User: A tyrosine on a strand of the target, a YolD-like family protein from Staphylococcus, meets two loops of this nanobody. What surrounds it?

Target: MQHYPNNSKRFNQYIIDQNKITRPVLSDDQLAELNIRLHEALQYAQPVEVKFYNNGFVDSVRLTIYRIDAINYEIDGYVYNQQQRQKISIFDILDIVLLP

Starting binder: QVQLQESGGGLVQAGGSLRVSCAASGRTLSNLPVAWFRQAPGKEREFLAAMRPDGDTNYGDSVRGRFTISRDYAKNSVDLQLDGLRPEDTAVYYCAAIELEERGGYFLITYYWGQGTQVTVSS

The two are predicted to dock like this:
């Protein structure tokens, strides 16, 4: 059953839609750097900030990555300071930054 | 290793349709994510659509509702149906397959690109 948004919800969605970006395409150099950082994050269990494309926006999350799911093309991680798991599609990953 | 070849490009009038196909040799595509992109002269490569191994699809906002991605298991191909074509859809259309390669206890993300197929939409 479809909901009618009120005027402020419709206005907010209009502003959100105007600020969406298209999915970035990684260059060869960006992909090479991503591969290096992913390896380091997994090998040393080092906490990272993962930047990823999410429905028109670049979001980020702080994770400790504990595995790569090679069947579903996902990384699996534990959210920093929260005992929760999060999966991120490898397609959506834009950058991995090692945290101190 | 996978080799990709796009086909089905050509010249079409505005409002028309084309079907572009991404065929593979050397390996099946059914277990690999496959995505379609395009690039017009002087512009950056633009994401159009992706098909994951589980059949999940997603589309770029500029083509949602007009383009449809599908997998053909018998032909070992991933196709993109282009409907409602406009002159601004003129571009070289590329497919890519994405592989996770295992190397000595780690995984390497690798993209295999096709050579591209030209789509030209006249007004």
């Amino acid at each position: 059953m479809q909901h009618y948004p009120n005027n402020s919800k419709r206005f907010n969605q209009y502003i959100i839609d105007q600020n969406k970006i298209t999915r970035p395409v990684l260059s060869d150099d960006q992909l090479a750097e991503l591969n290096i950082r992913l390896h380091e994050a997994l090998q040393y269990a080092q906490p990272v900030e993962v930047k990823f494309y999410n429905n028109g926006f670049v979001d980020s999350v702080r994770l400790t990555i504990y595995r790569i799911d090679a069947i579903n093309y996902e990384i699996d991680g534990y959210v920093y300071n929260q005992q929760q798991r999060q999966k991120i599609s490898i397609f959506d990953i834009l950058d991995i930054v090692l945290l101190p | 290793q996978v080799q990709l070849q796009e086909s089905g490009g050509g010249l079409v009038q505005a409002g028309g349709s084309l079907r572009v196909s991404c065929a593979a040799s050397g390996r099946t595509l059914s277990n690999l994510p496959v995505a379609w992109f395009r690039q017009a002269p002087g512009k950056e490569r633009e994401f159009l659509a992706a098909m994951r191994p589980d059949g999940d699809t997603n589309y770029g906002d500029s083509v949602r509702g007009r383009f449809t991605i599908s997998r053909d298991y018998a032909k070992n191909s991933v196709d993109l149906q282009l409907d409602g074509l406009r002159p601004e859809d003129t571009a070289v259309y590329y497919c890519a397959a994405i592989e996770l390669e295992e190397r000595g206890g780690y995984f390497l993300i690798t993209y295999y690109w096709g050579q591209g197929t030209q789509v030209t939409v006249s007004s």

Reply: That is target Y73, contacted by binder P33 in CDR1 and I98 and L100 in CDR3. CDR3 also covers target L31, I90 and F91. Numbering is sequential along each chain. All structures and outcomes here are computed, not measured, and real binding may differ.

User: Say what N to W at position 58 does to the interaction.

Reply: It is predicted to loosen it. In CDR2, N58 grazes target R23, whereas tryptophan rests on target F91. Binder R45 reaches target V25, but binder R52 loses its hydrogen bond to target S89, so the bulk may disturb its neighbours.

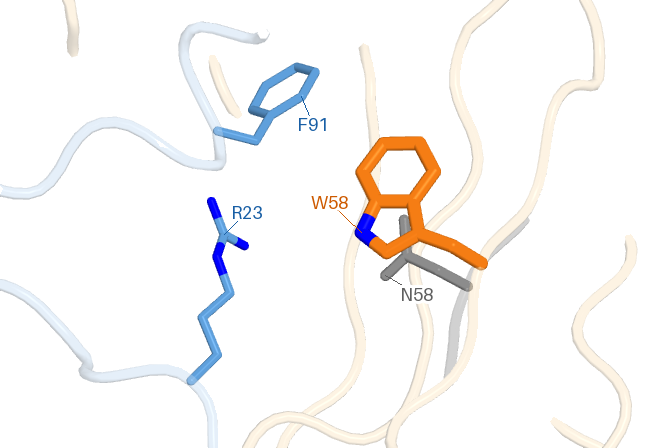
N to W at position 58, with the old side chain gray, the new one orange, and target R23 and F91 blue. Throughout, dashed lines are the polar contacts of just the one model drawn; the text counts only contacts that most of the models share.

User: If you tried R to F at position 52, what would you anticipate?

Reply: An improvement in predicted binding. This CDR2 residue trades a hydrogen bond to target S89 for packing against target F91, which probably prefers an aromatic neighbour to a charged one. This variant becomes the baseline.

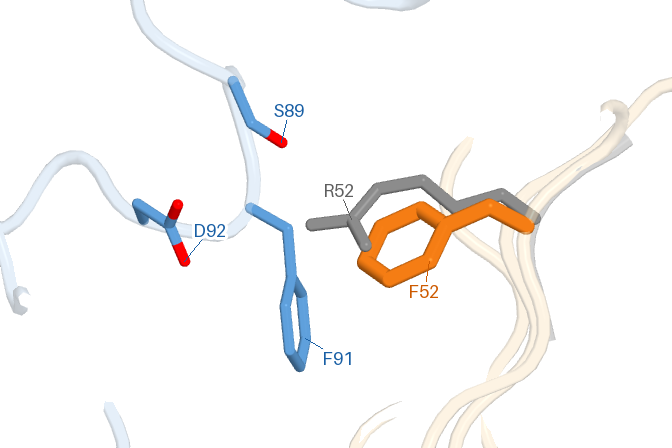
R to F at position 52, with target S89, F91 and D92.

User: Relative to the baseline, is Y to F at position 106 tighter or looser?

Reply: Neither; modelled affinity is similar. Both rings lie against target H39, suggesting the hydroxyl is dispensable. Binder W113 also meets target V25, but the substitution is not kept.

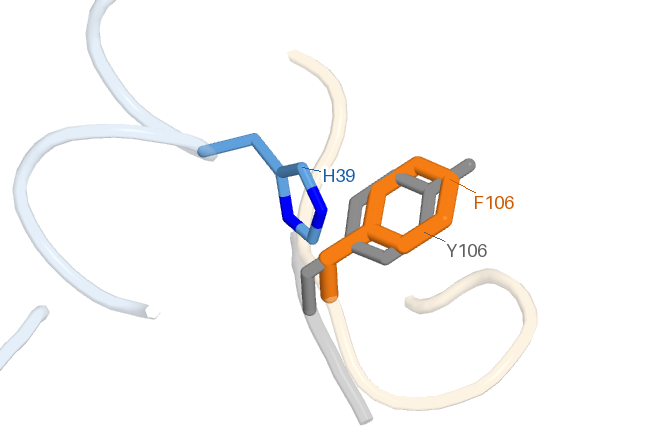
Y to F at position 106, with target H39.

User: What does I to L at position 109 do?

Reply: It greatly loosens the predicted interaction. Leucine keeps this CDR3 position's contacts with target L31 and I90 and its backbone hydrogen bond to target N35. Yet the pose shifts: binder A35, F47 and A50 leave target F91, while P33 gains it. Isoleucine's shape may set how the binder sits.

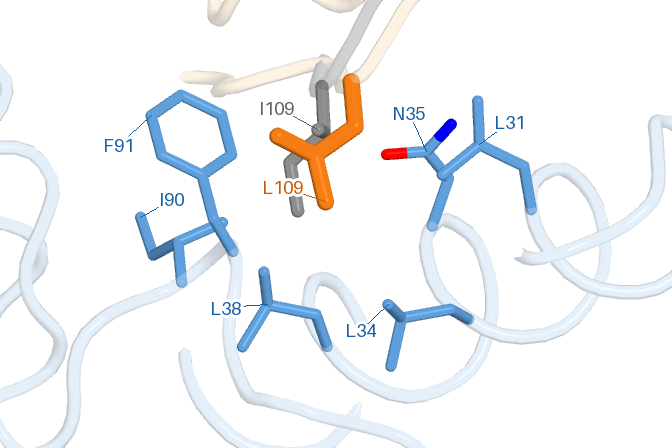
I to L at position 109, with target L31, L34, N35, L38, I90 and F91.

User: What would you expect from I to H at position 109?

Reply: A large predicted decline. The binder docks differently, with histidine against target F57 and hydrogen-bonded to target D59. A polar ring apparently cannot reproduce isoleucine's fit either.

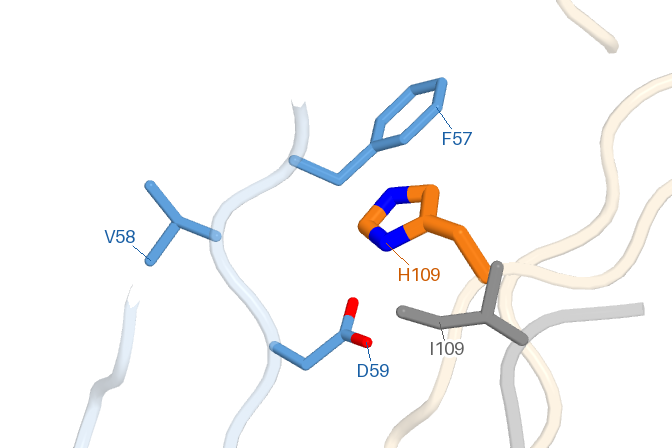
I to H at position 109, with the old binder laid onto the new pose, beside target F57, V58 and D59.

User: Is F to Y at position 107 tighter or looser?

Reply: Neither, in the prediction. Both rings cover target I68 and A70, and the hydroxyl seems to add nothing. Binder F107 stays.

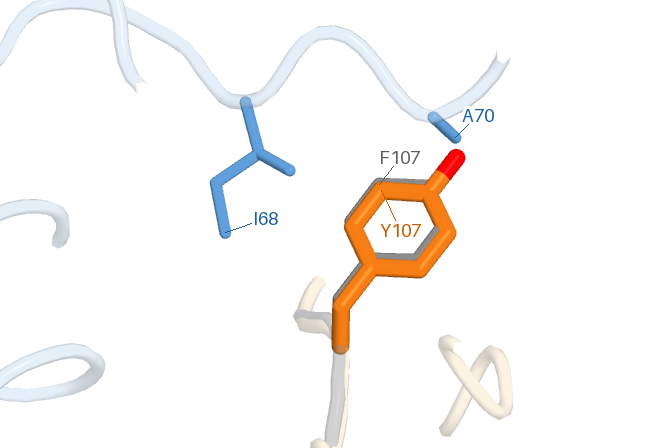
F to Y at position 107, with target I68 and A70.

User: Say what N to V at binder position 31 does.

Reply: Nothing notable; the modelled interaction holds. Either side chain at this CDR1 position only brushes target Y73, and the baseline stands.

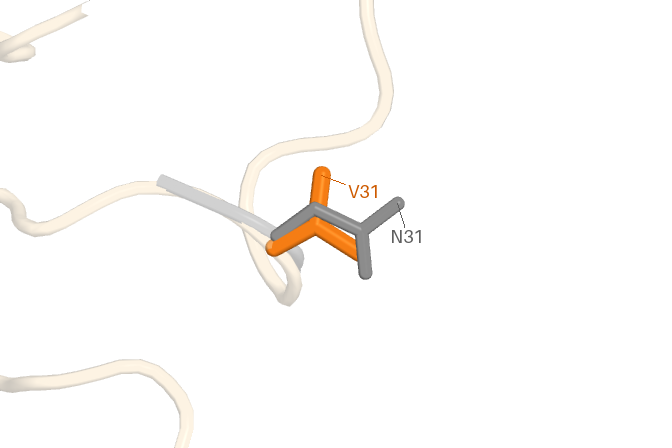
N to V at position 31, with no target residue close enough to draw.

User: What would you anticipate from Y to F at position 111?

Reply: A steep decline in computed binding. Both residues lean on target L31 from CDR3, so the hydroxyl seems to matter, though the contacts do not show why.

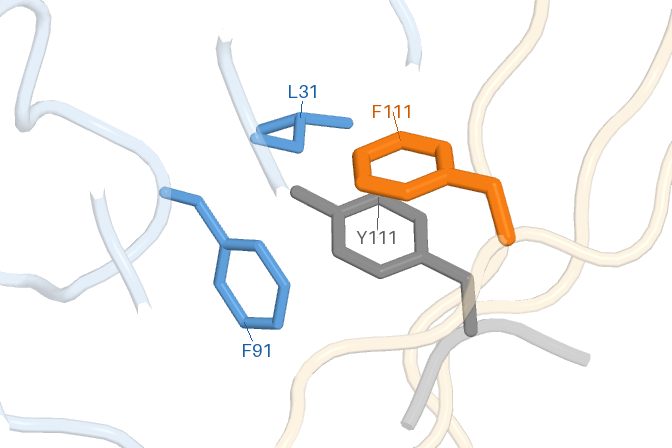
Y to F at position 111, with target L31 and F91.

User: Does N to D at position 58 make a tighter or looser binder?

Reply: Looser, by prediction, although a glancing contact with target R23 becomes a salt bridge. Stripping water from the charges may cost more than pairing them returns.

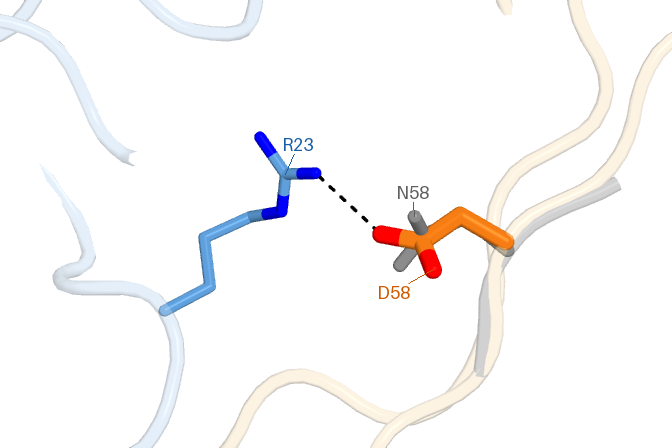
N to D at position 58, with target R23.

User: What does L to Y at position 32 do to the interaction?

Reply: It is expected to loosen it severely. Leucine only skims target Y73, yet with tyrosine the binder cannot be placed reliably. Perhaps the larger ring distorts CDR1.

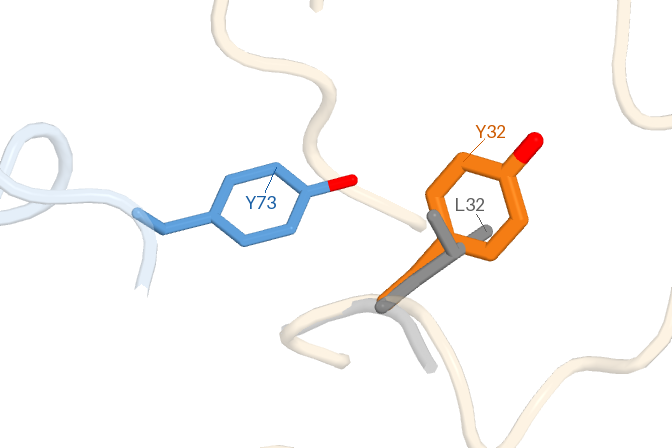
L to Y at position 32, laid onto the baseline pose, with target Y73.

User: If you tried N to L at binder position 31, what would follow?

Reply: Essentially no predicted change, so asparagine stays. Binder R45 picks up target V25, but leucine remains at the fringe of target Y73, probably too peripheral to help, like valine.

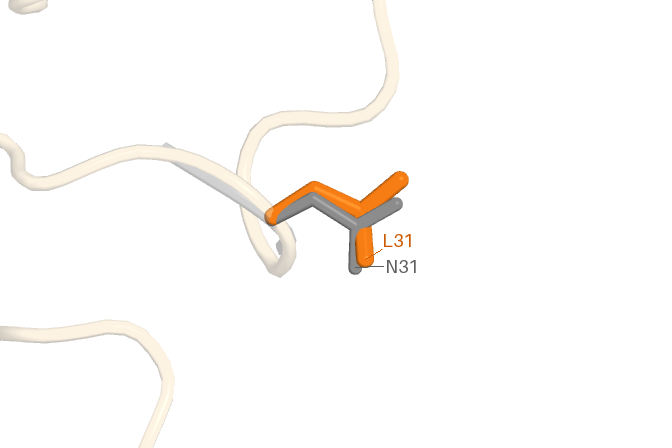
N to L at position 31, with no target residue near enough to show.

User: Is Y to I at position 111 tighter or looser than the baseline?

Reply: Looser in the model, though less so than phenylalanine. Contact with target L31 persists, while binder F107 loses target A70. Binder D61 gains a salt bridge to target K20, L100 a backbone hydrogen bond to target Y73, and W113 contact with target V25. These mixed changes leave the decline unexplained.

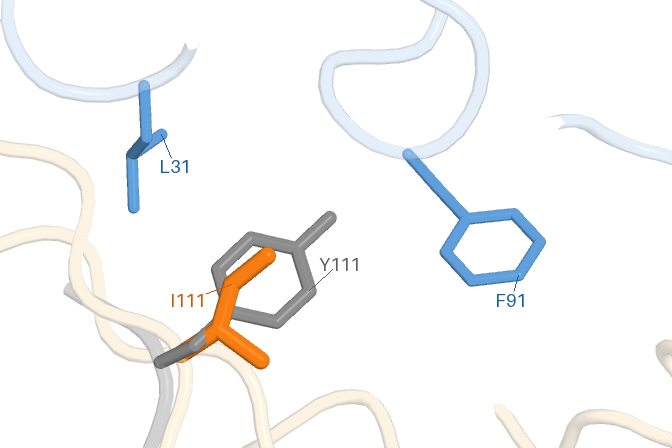
Y to I at position 111, with target L31 and F91.

User: Say what L to G at position 108 does.

Reply: It loosens the computed interaction. Leucine rests against target N35, which glycine hardly reaches. Binder I98 and F107 also lose their packing against target Y73 and A70, respectively, perhaps because CDR3 becomes more flexible.

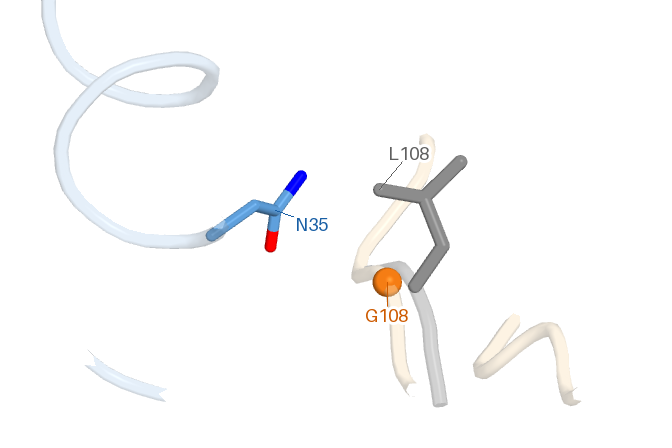
L to G at position 108, with target N35.

User: What outcome would you anticipate for P to T at position 33?

Reply: A large drop in predicted binding. Proline sits against target Y73, whereas the threonine variant has no dependable pose. The rigid ring may hold CDR1 in shape.

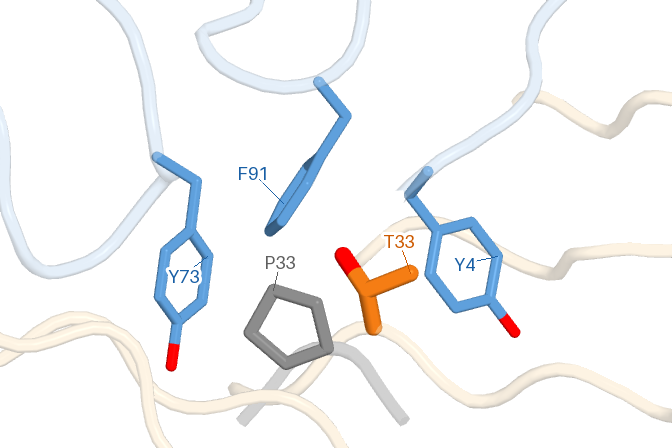
P to T at position 33, with target Y4, Y73 and F91.

User: Is L to T at position 100 tighter or looser?

Reply: Far looser, as modelled. Leucine nestles among target I68, A70, Y73 and I90, and with threonine the docking becomes uncertain. A shorter, polar side chain probably cannot fill that hydrophobic patch.

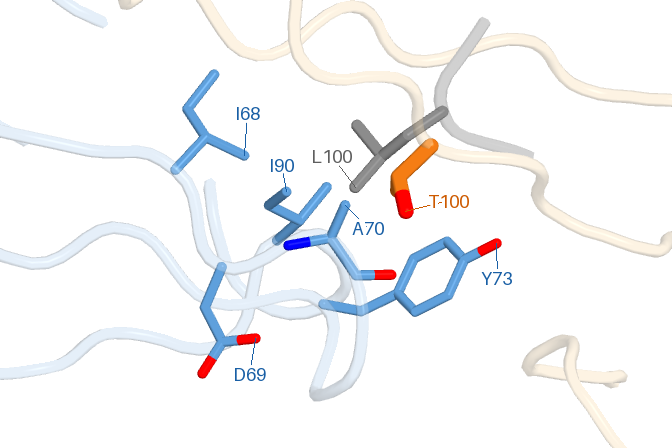
L to T at position 100, laid onto the baseline pose, with target I68, D69, A70, Y73 and I90.

User: What does E to D at position 99 do?

Reply: It tightens the predicted interaction and is kept. Glutamate grazes target Y73, and aspartate only grazes Y73 and I90. Nearby, however, binder R27 gains a hydrogen bond to target Y73, binder L32 packs against that ring as I98 ceases to, and binder P33 reaches target F91. The shorter CDR3 side chain may let CDR1 settle closer.

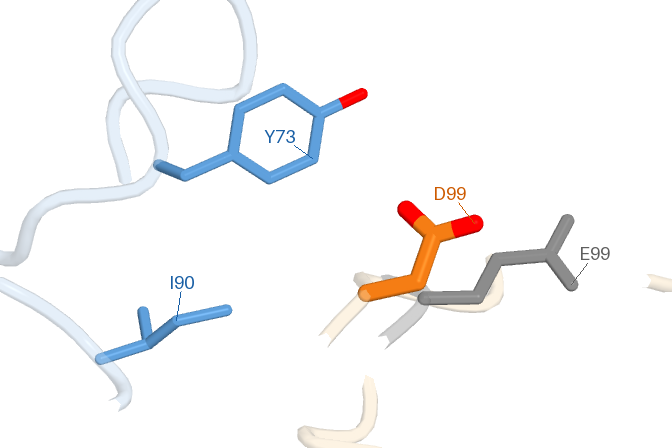
E to D at position 99, with target Y73 and I90.

User: Which design is best overall?

Reply: The one combining R to F at position 52 with E to D at position 99, predicted to bind far better than the start: QVQLQESGGGLVQAGGSLRVSCAASGRTLSNLPVAWFRQAPGKEREFLAAMFPDGDTNYGDSVRGRFTISRDYAKNSVDLQLDGLRPEDTAVYYCAAIDLEERGGYFLITYYWGQGTQVTVSS

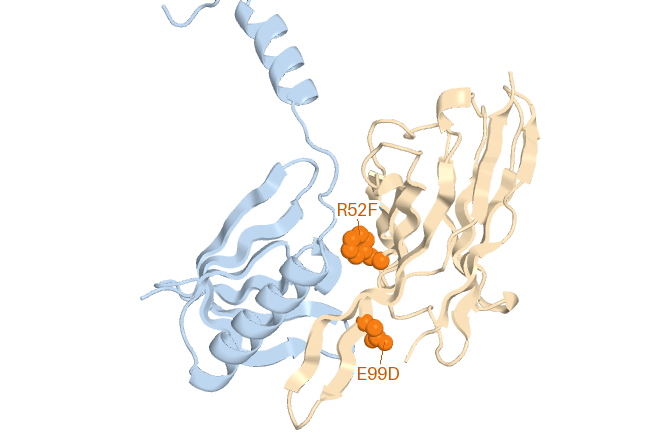
The final complex, with the target pale blue, the binder pale orange, and binder F52 and D99 as orange spheres.

User: What does this target want from a binder?

Reply: The predictions favor hydrophobic cover for two target rings: F91, surrounded by binder P33, A35, F37, F47, A50, F52, I98 and Y111, and Y73, covered by binder L32, P33 and L100 and hydrogen-bonded to R27.

In the binder, they favor phenylalanine at 52, the shorter acid at 99, proline at 33, leucines at 32, 100 and 108, isoleucine at 109 and tyrosine at 111. Position 58 suits a neutral amide, which hydrogen-bonds to target R23 in the final design. Position 31 tolerates valine or leucine, and 106 and 107 accept phenylalanine or tyrosine.

They disfavor bulky rings at 32 or 58, an acid at 58, threonine at 33 or 100, glycine at 108, and even conservative substitutions at 109 and 111.